# Antibody variants against a HicB-like antitoxin

The target is the HicB-like antitoxin of toxin-antitoxin system domain-containing protein, from Clostridia: MNKELNYYLNLTYSFNVRPDLDDGGYIVEFPDIRYCVGTGDTPEEAIGDAMIAKEEWIKAAYENQITIPEPGGSEDYNGRITLRIPKSLHRKIIETAKKEGVSANQFLNYLISTGIGKKDV

Our starting antibody Fv, with each chain numbered sequentially: VH: EVQLVQSGAEVKKPGSSVKVSCKASRGTFTDYYMSWVRQAPGQGLEWMGGIDLEDGETNYAQKFQGRVTITADESTSTAYMELSSLRSEDTAVYYCARAKSHFSHRISWGQGTLVTVSS VL: NFMLTQPHSVSESPGKTVTISCTRSSGSIENHSAYWYQQRPGSAPTTVIYRNSRRPSGVPDRFSGSIDSSSNSASLTISGLKTEDEADYYCQSSDVIELISVFGGGTKLTVL

Predicted structure:
């Protein structure tokens, strides 16, 4: 690792603030750092919670020599795609995932991975 | 307000398996992380593992690695925990717990499922 | 991969103050936060402290949390003890990289 801990702690990561329509309060997420999530009854509380989660994750990742994603890298590839598909295909995906005992997301990842693998020859 | 409704109590023999279900009454199922925590009679809480309901990735406590399998079925809003090779020390109340992340303080708990392992 | 060690029991009189310790065996407790839960018989746990020292809405301010980096420990302090505080108390911490959680063994608080 060529950079010091303070380099990463001083990077500016974008975050999203949204109301929690299920449980009330607010949710804060970082597009560039998966699993760093903050919650709270107010936006300020949720942001504060999220910032602590981010700092903890960065410190732990640095200590364990895990690659720390830098801001702006996720603008290229954040692992999320929004699909618009026919209702019948949507139903089939859900039903097939249930039959296989996996989430719809897991099943889609399997299908996409196998499709890409077939084309890499 | 979400209700997490777990399957009923079970009596099992040593060496068998048990599969406990946890159904969420509301909310967008895939927005959550679902954990499984057990408590043996008169003992403390013990985290077993969990599943990210969005991508299906699982994390297990080392003690249960190889014996526990956590799955979910989005179409029924239900998560499952299966524990194999049961021993008498696996007698416990098994809880599911739902939160926005692995480390959220805002946790909804199921009512608990008593699993008794006896000959 | 780590353990959280709590005293098995503590007791104190109403109106007094108790402190329950929680020591993490490996990895920095300040980098992984400590959480505290209260559990009364027959009930699921409820959070009383999160992120080392924060209180959820509805938790009395006589509950406080702190950490000590030099001993790698967290503490739950309850001042002005009430008989209703008699419960089991669990600390919890995590490995934010491996995405696992660990509970302490629990502390039975008796209010005499």
């Amino acid at each position: 690792m060529n950079k010091e801990l303070n380099y990463y702690l001083n990077l500016t990561y974008s975050f999203n603030v949204r109301p929690d329509l299920d449980d009330g309060g607010y949710i804060v997420e970082f597009p560039d750092i998966r699993y760093c999530v903050g919650t709270g009854d107010t936006p300020e509380e949720a942001i504060g919670d999220a910032m602590i989660a981010k700092e903890e994750w960065i410190k732990a990742a640095y200590e364990n020599q895990i690659t720390i994603p830098e801001p702006g890298g996720s603008e290229d590839y954040n692992g999320r795609i929004t699909l618009r598909i026919p209702k019948s295909l949507h139903r089939k995906i859900i039903e097939t995932a249930k039959k296989e005992g996996v989430s719809a997301n897991q099943f889609l990842n399997y299908l996409i991975s196998t499709g890409i693998g077939k084309k890499d020859v | 307000e979400v209700q997490l409704v777990q399957s009923g109590a079970e009596v099992k023999k040593p060496g068998s398996s048990v599969k406990v279900s946890c159904k969420a009454s509301r909310g967008t199922f895939t927005d959550y992380y679902m954990s499984w925590v057990r408590q043996a009679p008169g003992q403390g809480l013990e985290w077993m593992g969990g599943i990210d309901l969005e991508d299906g990735e699982t994390n297990y406590a080392q003690k249960f690695q190889g014996r526990v399998t956590i799955t979910a079925d989005e179409s029924t809003s239900t998560a499952y925990m299966e524990l194999s090779s049961l021993r008498s020390e696996d007698t416990a109340v098994y809880y599911c717990a739902r939160a926005k992340s692995h480390f959220s303080h805002r946790i909804s708990w199921g009512q608990g499922t008593l699993v008794t392992v006896s000959s | 991969n780590f353990m959280l060690t709590q005293p098995h029991s503590v007791s104190e009189s109403p109106g007094k103050t108790v402190t329950i310790s929680c020591t993490r065996s490996s990895g920095s407790i300040e980098n992984h936060s400590a959480y505290w839960y209260q559990q009364r018989p027959g009930s699921a746990p409820t959070t009383v402290i999160y992120r080392n020292s924060r209180r959820p809405s509805g938790v009395p301010d006589r509950f406080s949390g702190s950490i000590d980096s030099s001993s790698n420990s967290a503490s739950l302090t309850i001042s002005g003890l009430k008989t209703e505080d008699e419960a089991d108390y669990y600390c919890q911490s995590s490995d934010v990289i491996e995405l696992i959680s660990v509970f302490g063994g629990g502390t039975k608080l008796t209010v005499l």

Every structure and binding effect you will meet here is computed, and none has been tested at the bench.

## Charged contacts on both chains

We begin with heavy-chain aspartate 55 to threonine and light-chain serine 33 to lysine. The aspartate forms a salt bridge with target Arg34, and the serine hydrogen-bonds to target Glu56. Predicted affinity falls sharply, so the starting design remains the parent, our best so far. The mutant cannot be placed reliably on the target, and we cannot divide the blame.

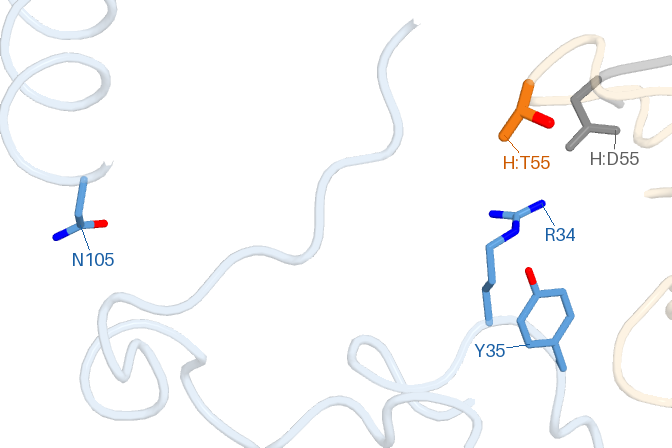
Heavy-chain aspartate 55 to threonine near target Arg34 and Tyr35, with the old side chain gray, the new one orange and target residues blue. Dashes in these pictures mark polar contacts in a single prediction; only those that persist from model to model count as bonds in the text.

Next, take light-chain serine 33 to histidine with light-chain arginine 51 to lysine. Both original residues engage target Glu56, and the arginine also pairs with Asp49 and lies against Ile52 and Ala53. This mutant ranks lower. Its placement is uncertain too, so contacts offer no explanation.

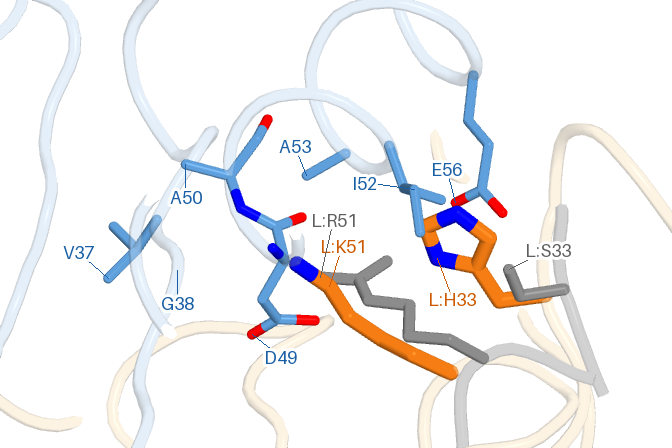
Light-chain serine 33 to histidine and arginine 51 to lysine, overlaid on the parent's pose near target Asp49, Ile52 and Glu56.

## The heavy-chain loops

Now consider heavy-chain tyrosine 32 to histidine. In CDR-H1, the tyrosine hydrogen-bonds to target Asp22 and Asp23. The mutant scores above the parent and takes its place. Histidine rests against Asp22 without those bonds. Elsewhere, heavy-chain Asp52 loses its bridge to target Arg34, while heavy-chain Lys100 no longer sits near target Arg18. Relief of that repulsion may contribute.

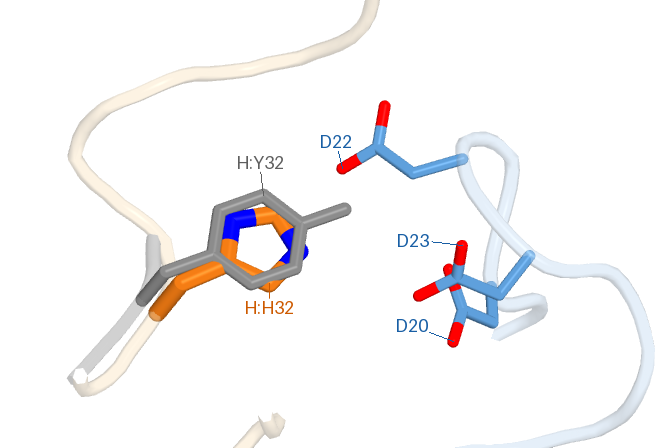
Heavy-chain tyrosine 32 to histidine, with target Asp20, Asp22 and Asp23.

What about heavy-chain glycine 56 to asparagine? The glycine only grazes target Gln106. Predicted affinity hardly moves, and we keep the parent. Asparagine finds no lasting partner, which suggests a peripheral position.

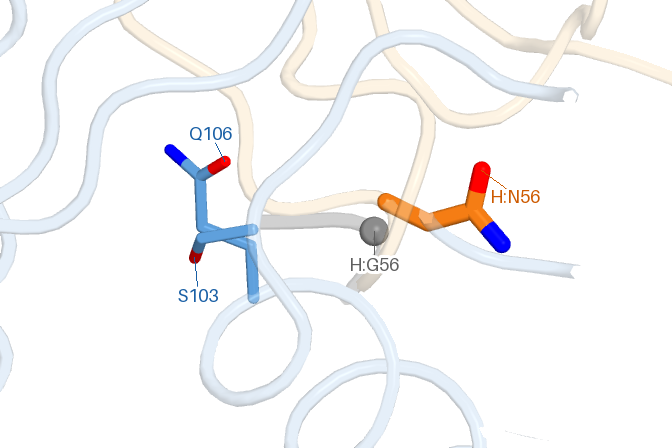
Heavy-chain glycine 56 to asparagine, with target Ser103 and Gln106.

The next mutant combines heavy-chain glutamate 54 to threonine and histidine 105 to asparagine. The glutamate pairs with target Arg80, while the histidine brushes target Thr39, Glu45 and Asp49. Together they score below the parent. Asparagine gains hydrogen bonding to Thr39, but threonine holds on to nothing, so the lost salt bridge may outweigh the gain.

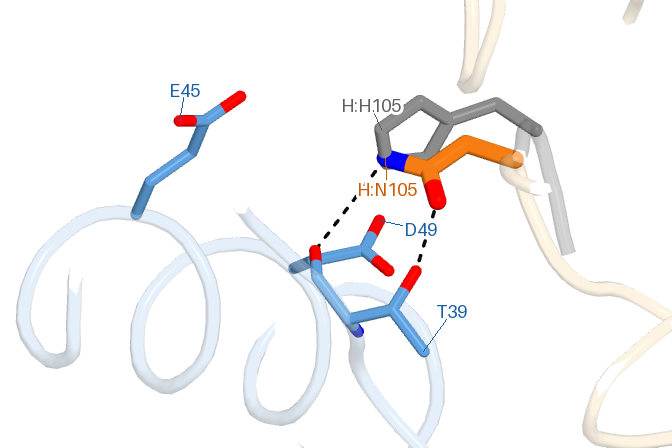
Heavy-chain histidine 105 to asparagine, with target Thr39, Glu45 and Asp49.

## Along the target's helix

Here we have heavy-chain glycine 56 to threonine and light-chain arginine 51 to asparagine. The glycine skims target Gln106; the arginine bridges target Asp49 and Glu56 and covers Ile52 and Ala53. The mutant ranks far lower. Threonine makes no stable contact, and asparagine manages only hydrogen bonding to Asp49. A short, neutral side chain probably cannot span these acids, although the threonine may cost something too.

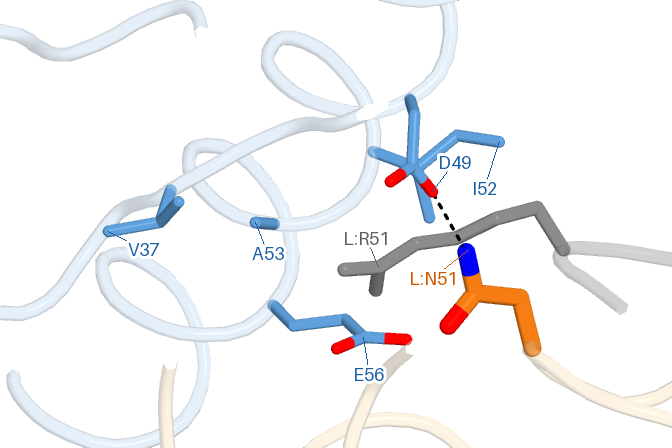
Light-chain arginine 51 to asparagine, with target Asp49, Ile52, Ala53 and Glu56.

Try light-chain histidine 32 to arginine, where the histidine lightly touches target Glu56 and Ala60. Predicted affinity falls. Arginine does form a salt bridge with target Glu63, but heavy-chain Glu57 lets go of target Arg34 and Tyr35, and heavy-chain Arg106 loses its bond to target Gly40. Perhaps the new pairing disturbs the wider fit.

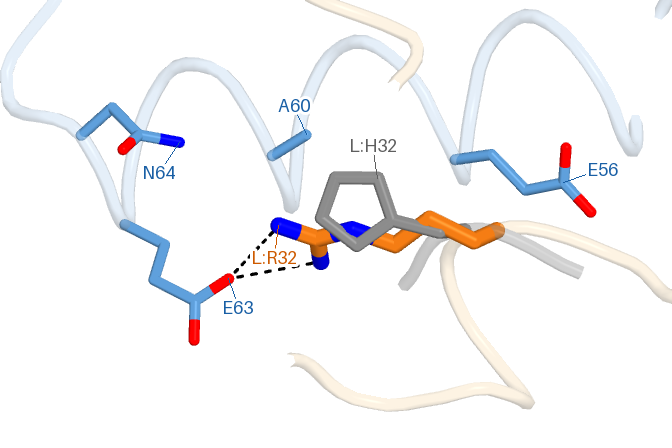
Light-chain histidine 32 to arginine, with target Glu56, Ala60 and Glu63.

Light-chain arginine 54 to isoleucine changes a residue that leans on target Ile52. The result is about level with the parent, which stays. Isoleucine scarcely reaches Ile52, so close packing here seems dispensable.

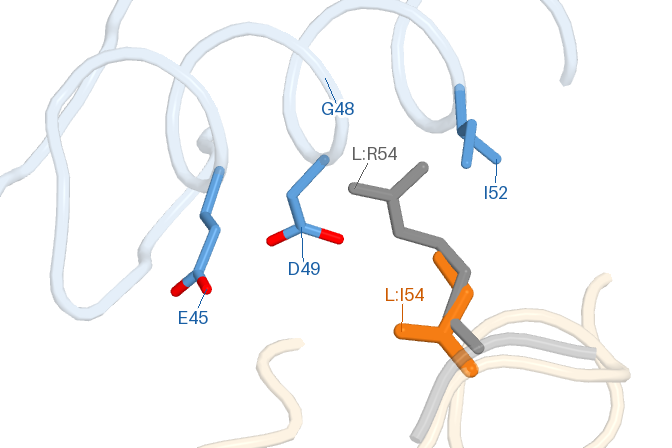
Light-chain arginine 54 to isoleucine, with target Glu45, Asp49 and Ile52.

## Around target Tyr35 and Glu63

We turn to heavy-chain phenylalanine 103 to asparagine with light-chain leucine 99 to arginine. The phenylalanine has no consistent target contact, and the leucine sits against target Tyr35. Predicted affinity rises, and both replacements enter the parent. Arginine keeps that packing, while heavy-chain Asp55 gains a hydrogen bond to Tyr35. A positive charge can suit an aromatic ring, but this pair alone cannot tell us which replacement helps.

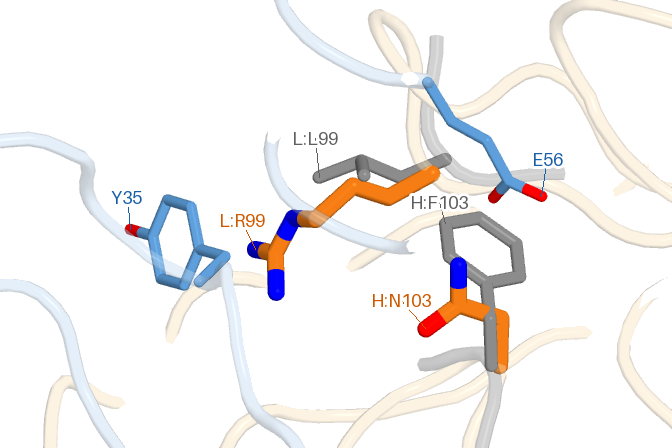
Light-chain leucine 99 to arginine and heavy-chain phenylalanine 103 to asparagine, with target Tyr35 and Glu56.

In CDR-L1 comes light-chain isoleucine 29 to leucine, together with asparagine 31 to alanine. The isoleucine has no regular target partner; the asparagine touches target Lys59 and hydrogen-bonds to Glu63. This mutant ranks higher and becomes the parent. Alanine nestles against target Lys59 and Ala60, and light-chain Ser28 takes over the bonding to Glu63. Light-chain Arg51 also reaches the backbone of target Val37, though light-chain Tyr50 releases target Glu45. The replacements together may seat the loop better on the helix.

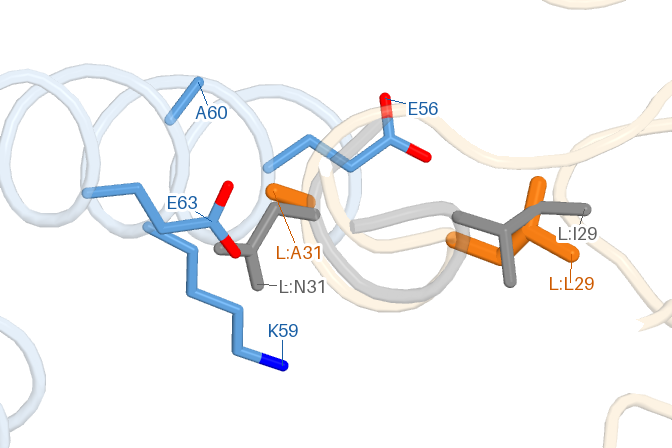
Light-chain isoleucine 29 to leucine and asparagine 31 to alanine near target Lys59, Ala60 and Glu63, with the previous binder overlaid on the new pose.

Now take light-chain serine 28 to asparagine and arginine 99 back to leucine. These residues currently engage target Glu63 and Tyr35, respectively. The mutant scores far below the parent. Neither new residue keeps a steady hold, and light-chain Ala31 and Arg51 lose contacts as well, suggesting a broader loosening of the light chain's grip.

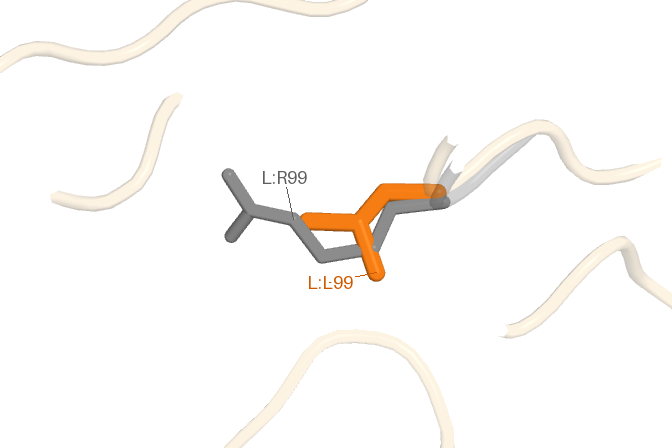
Light-chain arginine 99 to leucine, with the parent overlaid on the new pose and no target residue near enough to show.

Light-chain arginine 99 to valine changes the residue against target Tyr35 on its own. Predicted affinity falls. Valine still touches the ring, but heavy-chain Asp55 loses its hydrogen bond to it. So arginine appears to offer more than simple packing, perhaps through its reach or charge.

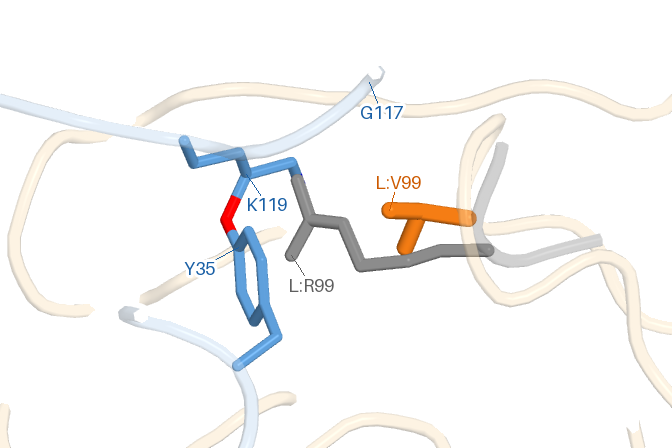
Light-chain arginine 99 to valine, with target Tyr35, Gly117 and Lys119.

## CDR-H3 and the target's acidic loop

Consider heavy-chain lysine 100 to arginine. The lysine forms salt bridges with target Asp20 and Asp22 and lies across Ile27 and Thr39. The ranking is essentially unchanged, and the parent stays. Arginine preserves these interactions, although it sits near the like charge of target Arg18. It seems to do much the same job.

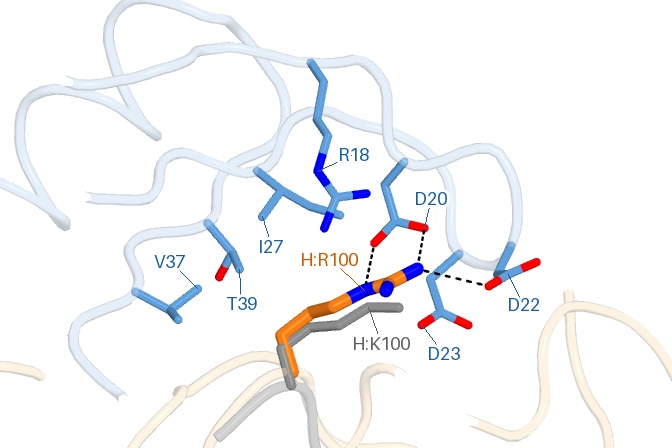
Heavy-chain lysine 100 to arginine, with target Arg18, Asp20, Asp22, Ile27 and Thr39.

At the same site, heavy-chain lysine 100 to valine comes with heavy-chain glutamate 57 to aspartate, where the glutamate just brushes target Tyr35. Predicted affinity holds about steady, and neither replacement is kept. The aspartate remains marginal. Valine gives up the salt bridges but packs against target Ile27, Val37 and Thr39, while heavy-chain His32 bonds to target Asp20. Those contacts may compensate for the missing charge.

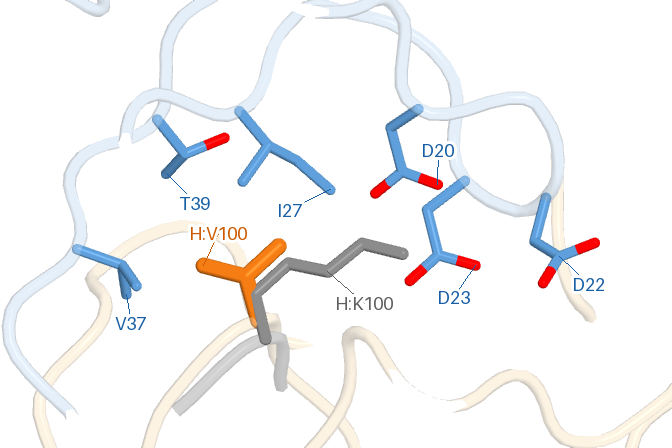
Heavy-chain lysine 100 to valine, with target Asp20, Ile27, Val37 and Thr39.

Then there is heavy-chain arginine 106 to threonine. This arginine hydrogen-bonds to the target backbone at Asp23, Gly24 and Gly40, and pairs with Asp41. Predicted affinity falls steeply. Threonine makes no lasting contact, presumably because it lacks the length and charged tip that this network needs.

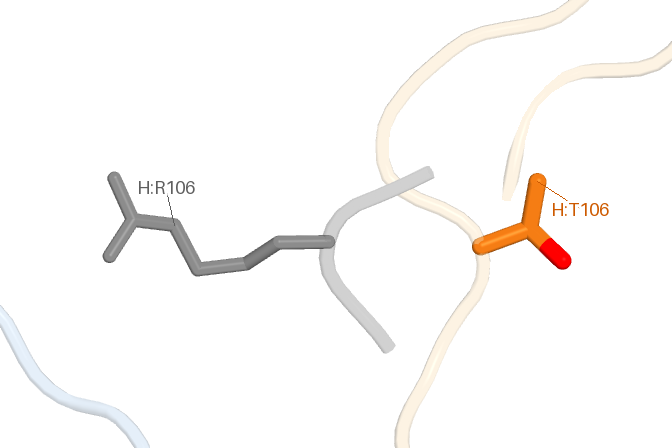
Heavy-chain arginine 106 to threonine, with the parent overlaid on the new pose and no target residue within drawing range.

## CDR-L1 and CDR-L2

Back along the helix, we have light-chain histidine 32 to leucine and arginine 54 to asparagine. The histidine grazes target Ala60 and Glu63, and the arginine rests on target Ile52. This mutant ranks far lower than the parent. Leucine makes only glancing contact, asparagine disengages, and light-chain Ser28, Ala31 and Arg51 all lose interactions. The cost may come from unsettling these neighbors, but we cannot assign it to either replacement.

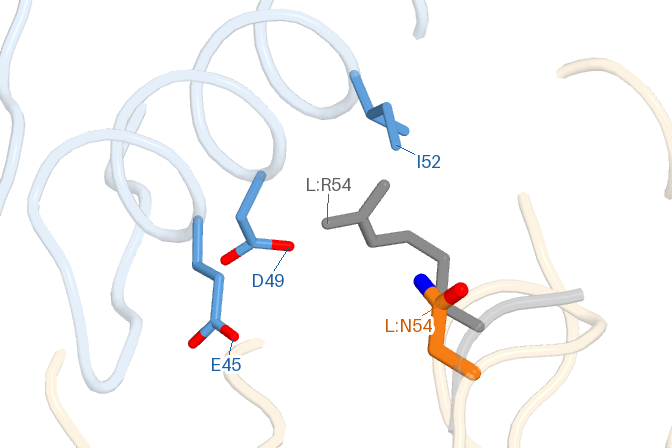
Light-chain arginine 54 to asparagine, with target Glu45, Asp49 and Ile52.

## The whole interface

The best design of the series ranks far higher than the start, and its interface is modeled with confidence. It carries heavy-chain His32 and Asn103, with light-chain Leu29, Ala31 and Arg99.

Here is its sequence: VH: EVQLVQSGAEVKKPGSSVKVSCKASRGTFTDHYMSWVRQAPGQGLEWMGGIDLEDGETNYAQKFQGRVTITADESTSTAYMELSSLRSEDTAVYYCARAKSHNSHRISWGQGTLVTVSS VL: NFMLTQPHSVSESPGKTVTISCTRSSGSLEAHSAYWYQQRPGSAPTTVIYRNSRRPSGVPDRFSGSIDSSSNSASLTISGLKTEDEADYYCQSSDVIERISVFGGGTKLTVL

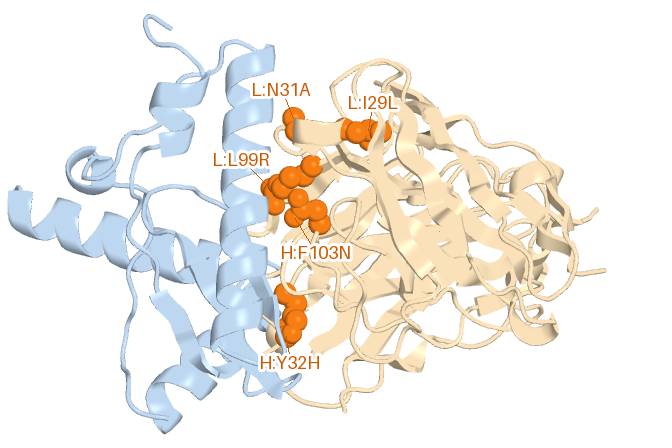
The final complex, with the target pale blue, the binder pale orange and side chains that differ from the start as orange spheres.

So what does this target want? The predictions favor long, positive side chains at particular places: heavy-chain Arg106 against the target backbone and Asp41, light-chain Arg99 on target Tyr35, and probably light-chain Arg51 between target Asp49 and Glu56. Paired replacements also argue for keeping acids at heavy-chain 54 and 55, facing target Arg80 and Arg34.

Along the target's helix, the favored design uses small side chains at light-chain 28, 31 and 33. Hydrophobic light-chain Val96 and Ile97 cover target Trp57, though neither is varied here. Histidine is preferred over the alternatives tried at position 32 of each chain. Heavy-chain 100 appears tolerant, with lysine, arginine and valine all maintaining its packing.

Above all, the predictions favor leaving the anchoring arginines long and charged, and avoiding a new hydrogen bond or salt bridge that comes at the expense of the surrounding fit.